Scientist: The target is small ribosomal subunit protein eS24 from unclassified Candidatus Bathyarchaeota.

Target sequence: MKIEVIDKNYNKLLRRNEIRFRVIHNDTGGTPSRRRVREELARVLKEDVKNVFLIKLITKTGANLSIGTANIYENLNIAKEIEPDYIIARNLEEKKEEES

Starting minibinder: GYSAEDKRVLELLDEVEALADSKQEEIGVKLNEALIVAFEYRAAGKSIDKKINKRLLRIVKKHYKLATPKYAPYFKYYLRMAKKLA

This is the structural model for those sequences.
Amino acid sequence: MKIEVIDKNYNKLLRRNEIRFRVIHNDTGGTPSRRRVREELARVLKEDVKNVFLIKLITKTGANLSIGTANIYENLNIAKEIEPDYIIARNLEEKKEEES
Amino acid sequence: GYSAEDKRVLELLDEVEALADSKQEEIGVKLNEALIVAFEYRAAGKSIDKKINKRLLRIVKKHYKLATPKYAPYFKYYLRMAKKLA
């Protein structure tokens, strides 16, 4: 799996980086897990994975390509107040899998 | 007395009130910083003084009502956060 950052925009009114990226998943034959994508995105951007919130990940049918968006926060406590509850819960589940 | 965090929030609120109401971006940046200070303090098991949190909420409400469509979504988030602190 290879991640290419398409766009990185700092939103100073929310103190977050808004990331648009693509995933090239030649080595999996299918869509990589959200956990693996989140981890690789954090590695590529040199960010703490705890602060990376994966918003969208959409795979084109029949393609080895996915398009995604993520928000990277300076402050996790603020992220919990801005992001919808389902995004927070999904990222917590991905974090628990990583720690176990 | 006021904690260092109470004083920082008060300073930011004073700065917001010194700005022209039309300076919506600058106001938003300062209000977001005040909210961050308050939420970090809460995460450490403490809270900003109740009167200061009420002032913060009042100022956020004012600027939400004044916000143009460009800035309204941001002030909506600030309002939600300020209500949680109050």
């Amino acid at each position: 799996m290879k991640i290419e950052v398409i766009d990185k925009n700092y939103n100073k009114l929310l103190r977050r980086n808004e990331i648009r990226f693509r995933v090239i998943h030649n080595d999996t034959g299918g869509t990589p897990s959200r956990r693996r994508v989140r981890e690789e995105l954090a590695r590529v951007l040199k960010e703490d994975v705890k602060n990376v919130f994966l918003i969208k990940l959409i795979t084109k049918t029949g393609a080895n390509l996915s398009i995604g968006t993520a928000n990277i926060y300076e402050n996790l406590n603020i992220a919990k107040e801005i992001e919808p509850d389902y995004i927070i819960a999904r990222n917590l589940e991905e974090k628990k899998e990583e720690e176990s | 007395g006021y904690s260092a965090e109470d004083k920082r929030v008060l300073e930011l609120l004073d700065e917001v009130e010194a700005l022209a109401d039309s300076k919506q971006e600058e106001i938003g940046v300062k209000l977001n910083e005040a909210l961050i200070v308050a939420f970090e303090y809460r995460a450490a098991g403490k809270s900003i003084d109740k009167k200061i949190n009420k002032r913060l909420l009042r100022i956020v409400k004012k600027h939400y009502k004044l916000a143009t469509p460009k800035y309204a979504p941001y002030f909506k988030y600030y309002l939600r956060m300020a209500k949680k602190l109050a």

All structures and outcomes here are computed predictions, untested by experiment.

The first candidate combines p.Asn32Val, p.Glu33Tyr and p.Ile36Met in binder helix 2 with p.Tyr74Ser in helix 4. On the target, Asn32 hydrogen-bonds to Leu13's backbone, Glu33 grazes Arg15, Ile36 rests against Arg15 and Ile78, and Tyr74 covers Leu13 and Leu14. What happens?

Colleague: The calculation strongly disfavors it, so the starting design remains the template, our best so far. No reliable bound arrangement emerges, and no single mutation can be blamed.

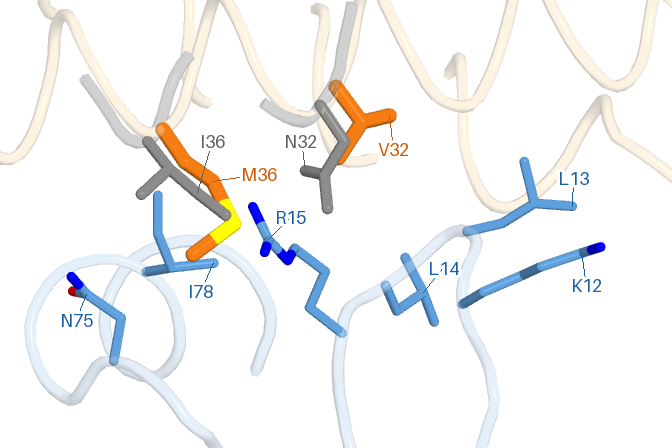
Mutations p.Ile36Met and p.Asn32Val overlaid on the template's pose, with old side chains gray, new ones orange, and target residues including Leu13, Arg15 and Ile78 blue. Throughout, dashed lines are the polar contacts of just the one model drawn; the text counts only contacts that most of the models share.

Scientist: What about p.Tyr74Met alone, replacing the ring against target Leu13 and Leu14?

Colleague: Predicted binding is greatly reduced, and the binder cannot be placed with confidence. Flexible methionine may support those leucines poorly.

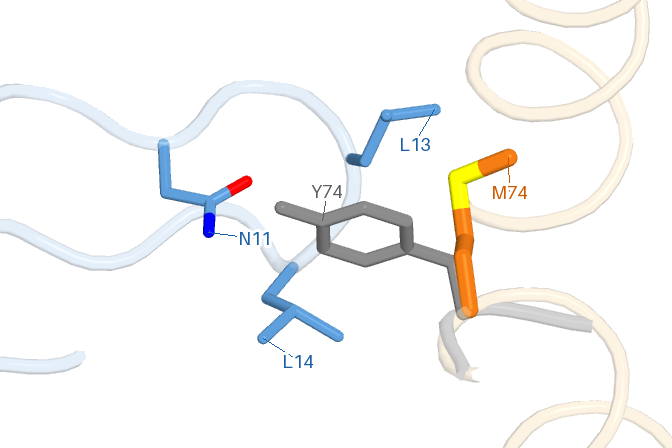
Mutation p.Tyr74Met overlaid on the template's pose, beside target Asn11, Leu13 and Leu14.

Scientist: In helix 2, Glu40 touches and hydrogen-bonds to target Asn75. How does p.Glu40Tyr fare?

Colleague: It is inferior by the score. Its placement is uncertain, though a bulky ring may fit this polar spot badly.

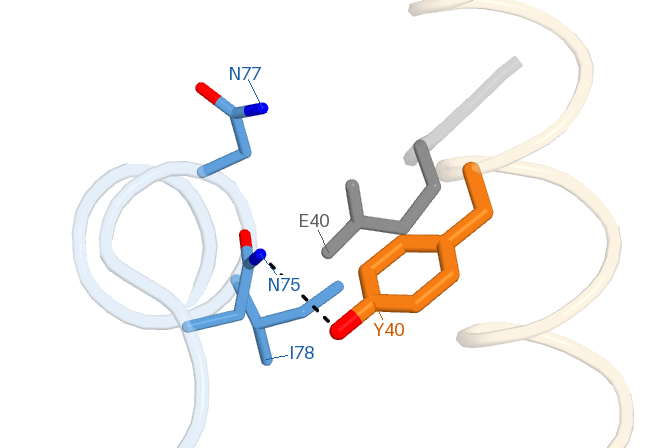
Mutation p.Glu40Tyr with target Asn75, Asn77 and Ile78.

Scientist: And p.Tyr77Ile in helix 4, where tyrosine only brushes target Leu14 and Ile82?

Colleague: Predicted binding is improved, and this becomes the template. Ile77 settles against target Ile82, suggesting that a compact, branched side chain fits that nonpolar surface better.

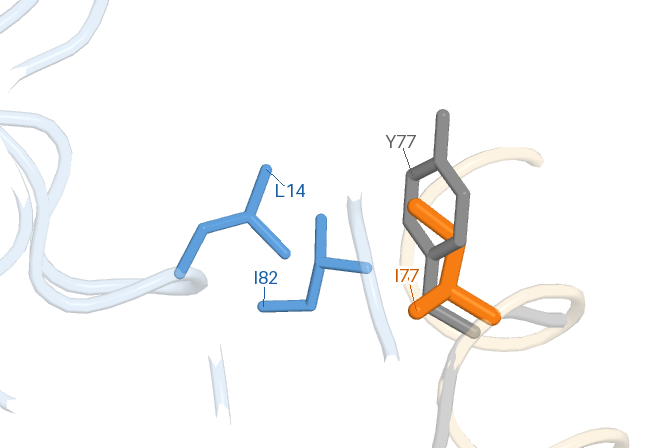
Mutation p.Tyr77Ile with target Leu14 and Ile82.

Scientist: Next come p.Phe39Lys and p.Glu40Tyr in helix 2, with p.Tyr74Leu and p.Tyr78Leu in helix 4. On the target, Phe39 meets Ile78 and Glu81, Glu40 meets Asn75, Tyr74 covers both leucines, and Tyr78 hydrogen-bonds to Leu13's backbone.

Colleague: Together they are predicted to weaken binding sharply, leaving no trustworthy pose. The mutation at 40 is unfavorable alone, but the others' shares are unknown.

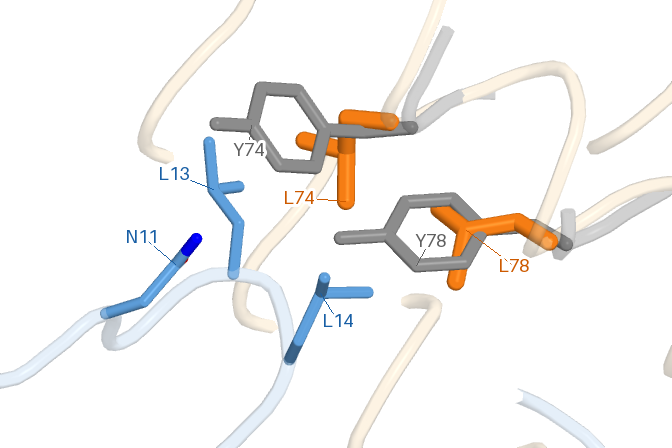
Mutations p.Tyr74Leu and p.Tyr78Leu overlaid on the template's pose, beside target Asn11, Leu13 and Leu14.

Scientist: What if p.Tyr74Asn replaces the ring lying on target Leu13 and Leu14?

Colleague: The modelled interaction gets much weaker. Asn74 still touches both leucines and hydrogen-bonds to target Asn11, while binder residues 32, 77 and 78 gain packing on that loop. However, Phe39 loses target Ile78, Glu40 its packing on target Asn75, and binder Arg80 its bond to target Glu81's backbone. The binder may shift toward the loop at the expense of the remaining site.

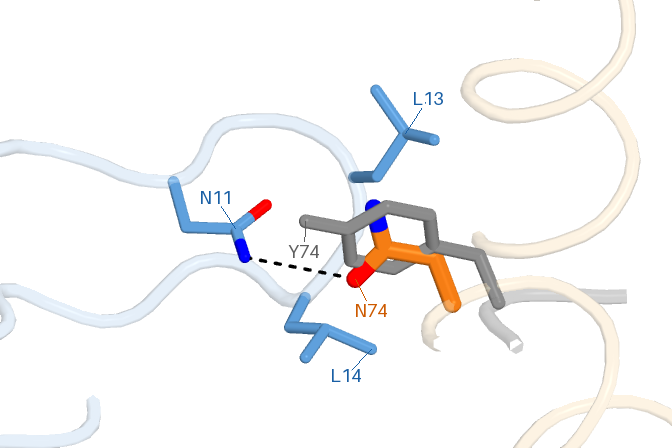
Mutation p.Tyr74Asn with target Asn11, Leu13 and Leu14.

Scientist: Binder Asn32 hydrogen-bonds to the backbone of target Leu13. What does p.Asn32Ile do?

Colleague: The calculation favors it, making it the new template. Ile32 lies against target Leu13 and Arg15, and burying their nonpolar portions probably outweighs the lost hydrogen bond.

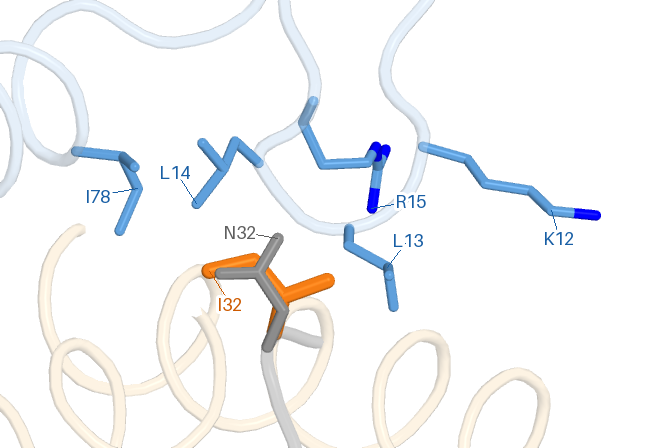
Mutation p.Asn32Ile with target Lys12 through Arg15 and Ile78.

Scientist: In helix 2, Val29 leans on target Lys12. How about p.Val29Glu?

Colleague: Predicted binding is essentially unchanged, so valine stays. Glu29 keeps the contact and adds a salt bridge to that lysine, but the cost of shedding water may cancel the attraction.

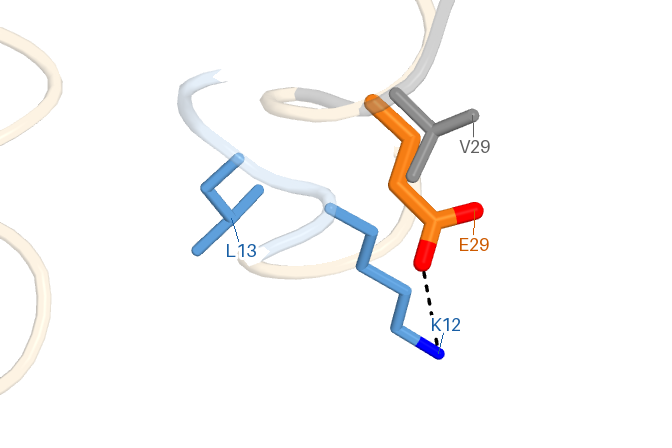
Mutation p.Val29Glu with target Lys12 and Leu13.

Scientist: And p.Glu40Asn, replacing the glutamate bonded to target Asn75?

Colleague: It is about level by the score and is not kept. Asn40 hydrogen-bonds to target Asn75 and Asn77, suggesting that a polar group can serve here without a charge.

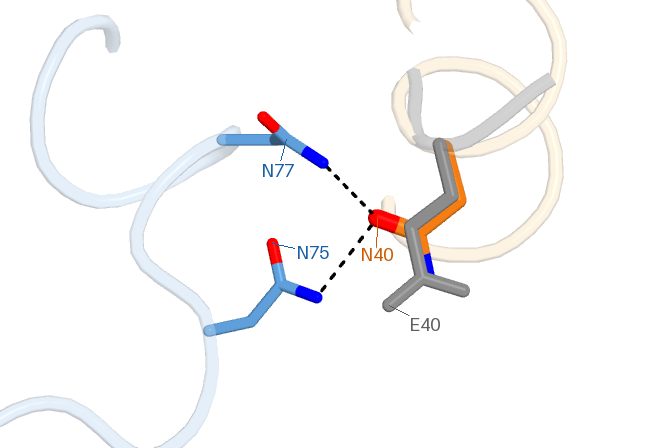
Mutation p.Glu40Asn with target Asn75 and Asn77.

Scientist: Binder Tyr78 hydrogen-bonds to target Leu13's backbone. What follows from p.Tyr78Trp?

Colleague: The calculation has no real preference, so tyrosine remains. Trp78 preserves the bond and packs against that leucine, while binder Arg80 gains a bond to target Ile82's backbone. Either aromatic hydrogen-bond donor seems adequate.

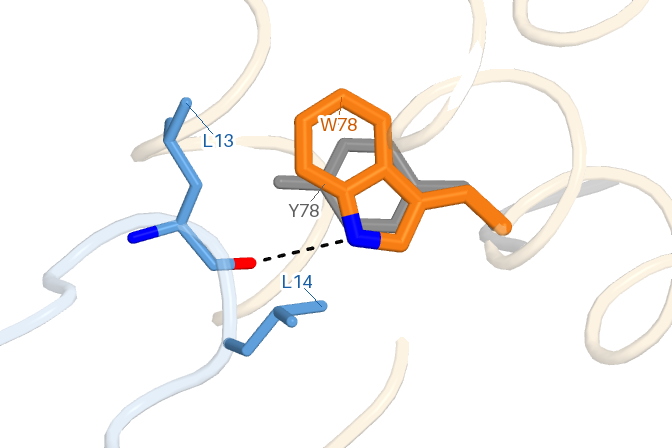
Mutation p.Tyr78Trp with target Leu13 and Leu14.

Scientist: In helix 4, Lys84 forms a salt bridge with target Glu81. What about p.Lys84Asn?

Colleague: The modelled interaction is about as strong, and the template stands. Asn84 hydrogen-bonds to the same glutamate, which may compensate for the lost charge pair.

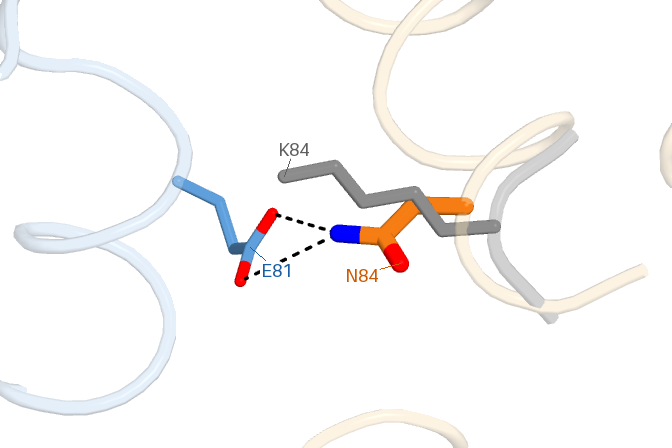
Mutation p.Lys84Asn with target Glu81.

Scientist: Binder Ile32 sits against target Leu13 and Arg15. How does p.Ile32Glu compare?

Colleague: Predicted binding is reduced, so isoleucine stays. Glu32 touches target Leu13, Leu14 and Arg15, making both a backbone hydrogen bond and a salt bridge with the arginine. Partly burying a charge beside the leucines may cost more than those bonds return.

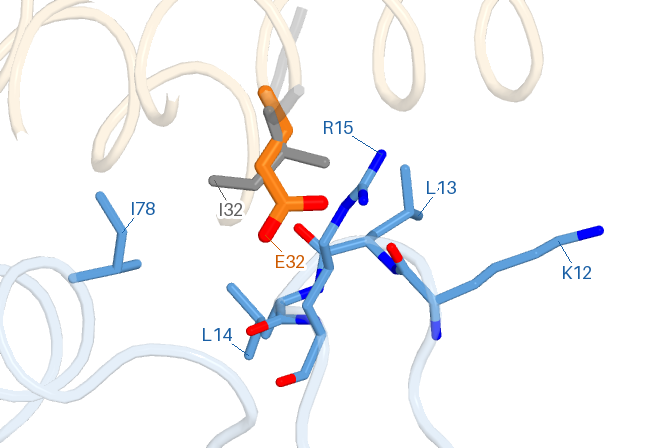
Mutation p.Ile32Glu with target Lys12 through Arg15 and Ile78.

Scientist: Consider p.Glu25Gln, p.Phe39Asn, p.Glu40Tyr and p.Ala43Asn, all in helix 2. On the target, Glu25 forms a salt bridge with Lys12, Phe39 touches Glu81, Glu40 bonds to Asn75, and Ala43 just reaches Asn77.

Colleague: This candidate is far inferior by the score, with no dependable pose to explain why. It includes the unfavorable Tyr40, though the other mutations may contribute.

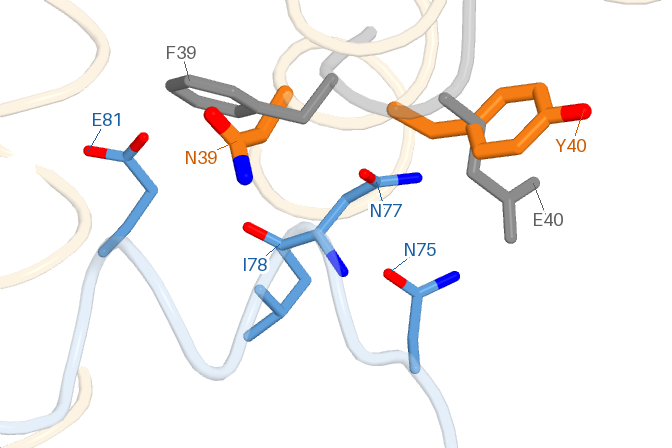
Mutations p.Phe39Asn and p.Glu40Tyr overlaid on the template's pose, beside target Asn75, Asn77, Ile78 and Glu81.

Scientist: Now take p.Ile36Thr, p.Phe39Tyr, p.Glu40Asp and p.Tyr74Ile. On the target, Ile36 contacts Arg15 and Ile78, Phe39 meets Glu81, and Glu40 bonds to Asn75. In this template, Tyr74 bonds to target Asn11 besides covering both leucines.

Colleague: The combination is predicted to strengthen binding and becomes the template. Thr36 hydrogen-bonds to target Arg15 while retaining Ile78, Tyr39 stays on target Glu81, Asp40 bonds to target Asn75 and Asn77, and Ile74 rests on target Leu13. Binder Arg80 adds a bond to target Ile82's backbone, and Lys84 packs against target Glu81. Shorter polar side chains may fit helix 2's partners better while isoleucine preserves a firm nonpolar contact, but no mutation can be credited individually.

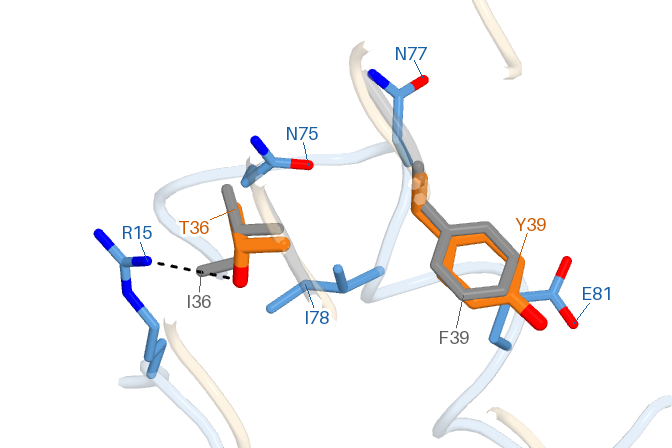
Mutations p.Ile36Thr and p.Phe39Tyr with target Arg15, Asn75, Asn77, Ile78 and Glu81.

Scientist: Binder Ile32 now touches target Leu13, Arg15 and Ile78. What does p.Ile32Asn do here?

Colleague: The modelled interaction gets weaker, so the template holds. Asn32 regains the bond to target Leu13's backbone and still touches that leucine and Arg15, but both it and binder Met81 lose target Ile78. Nonpolar packing again seems more valuable at this position.

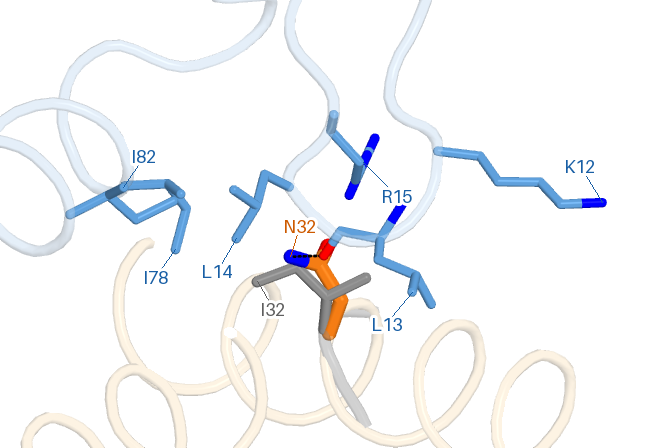
Mutation p.Ile32Asn with target Lys12 through Arg15, Ile78 and Ile82.

Scientist: And p.Glu33Asp, where glutamate hardly reaches target Arg15?

Colleague: Predicted binding scarcely moves, and glutamate is retained. Asp33 forms a salt bridge with the arginine while binder Thr36 loses its bond to it, so one interaction apparently replaces another.

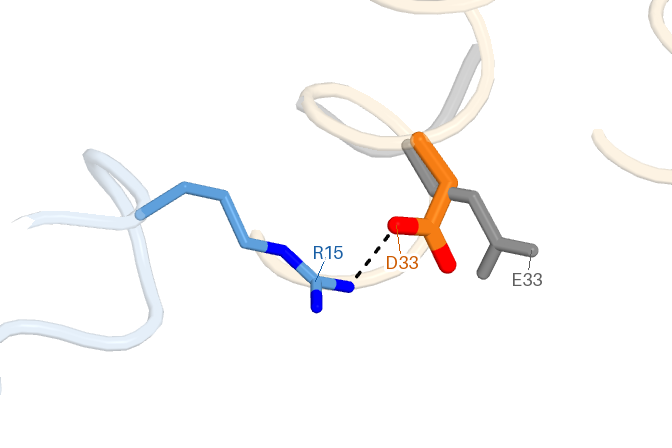
Mutation p.Glu33Asp with target Arg15.

Scientist: What about p.Glu25Trp, p.Val29Tyr, p.Ile32Trp and p.Thr36Asp? On the target, Glu25 and Val29 hold Lys12, Ile32 meets Leu13, and both Ile32 and Thr36 contact Arg15 and Ile78.

Colleague: They are heavily disfavored by the calculation, and no credible pose results. Three large rings might crowd the target's loop, but their effects cannot be separated from the aspartate's.

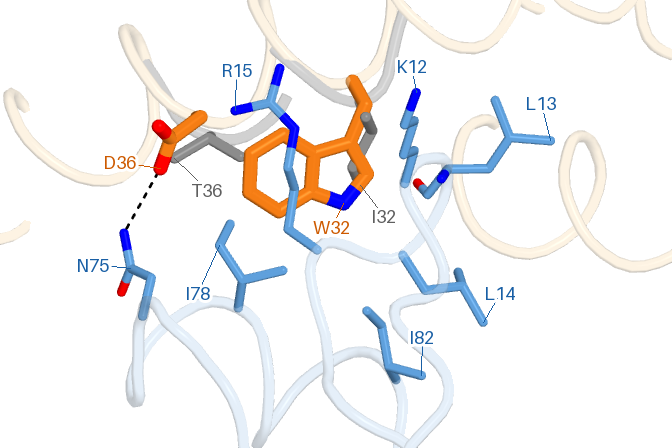
Mutations p.Ile32Trp and p.Thr36Asp with target residues including Lys12, Leu13, Arg15 and Ile78.

Scientist: Another candidate joins p.Glu33Tyr and p.Thr36Phe with p.Ile77Leu and p.Met81Ala in helix 4. On the target, Glu33 grazes Arg15, Thr36 engages Arg15 and Ile78, Ile77 meets Ile82, and Met81 covers Ile78 and Glu81.

Colleague: Predicted binding falls steeply. Tyr33 only skims target Arg15, while Phe36 lies against target Arg15, Asn75 and Ile78. Leu77 trades target Ile82 for Leu14, and Ala81 scarcely reaches methionine's former partners. Binder Ile32 also trades target Ile78 for Leu14, and Tyr39 and Ala43 pick up target Asn77. Poorer coverage of the target's helical isoleucines may explain the result, though no mutation is isolated.

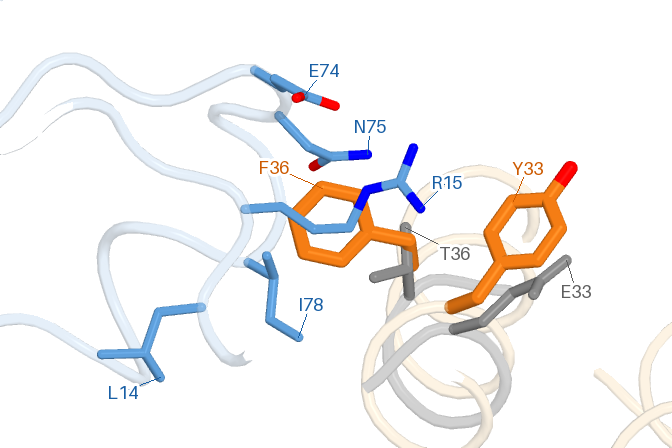
Mutations p.Thr36Phe and p.Glu33Tyr with target Leu14, Arg15, Glu74, Asn75 and Ile78.

Scientist: Which design is best overall?

Colleague: The template carrying p.Asn32Ile, p.Ile36Thr, p.Phe39Tyr, p.Glu40Asp, p.Tyr74Ile and p.Tyr77Ile. It is far superior to the start by the score, with a confidently predicted interface.

Its sequence: GYSAEDKRVLELLDEVEALADSKQEEIGVKLIEALTVAYDYRAAGKSIDKKINKRLLRIVKKHYKLATPKYAPIFKIYLRMAKKLA

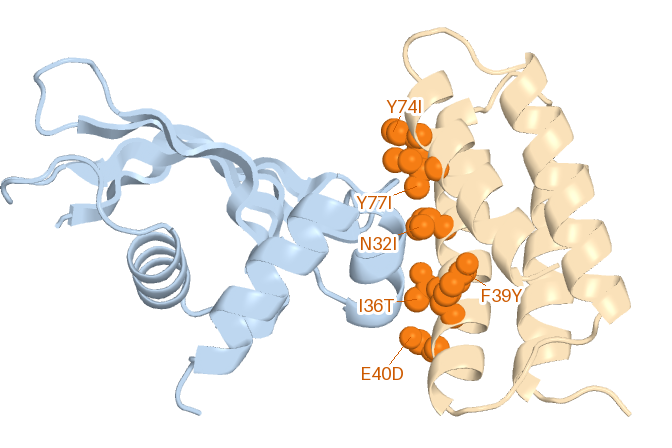
The final complex, with the target pale blue, the binder pale orange, and side chains differing from the start as orange spheres.

Scientist: So what does this target want from a binder?

Colleague: The predictions favor nonpolar coverage of target Leu13, Ile78 and Ile82 by helices 2 and 4. Isoleucines at binder positions 32 and 77 have the clearest support, with Tyr71 and Met81 also contacting this surface. Position 74 is sensitive: tyrosine serves, as does isoleucine alongside its companion mutations.

Around that core, they favor an aromatic hydrogen-bond donor at 78 for target Leu13's backbone, and an acid or amide at 40 for target Asn75. Binder Thr36 and Tyr39 are supported only as part of a group. At the edges, binder Glu25 and Val29 meet target Lys12, while Arg80 and Lys84 engage target Glu81. Extra salt bridges from 29 or 33 bring no clear predicted gain.

The predictions argue against asparagine or glutamate at 32, tyrosine at 40, and methionine or asparagine at 74, even where the replacement adds polar contacts.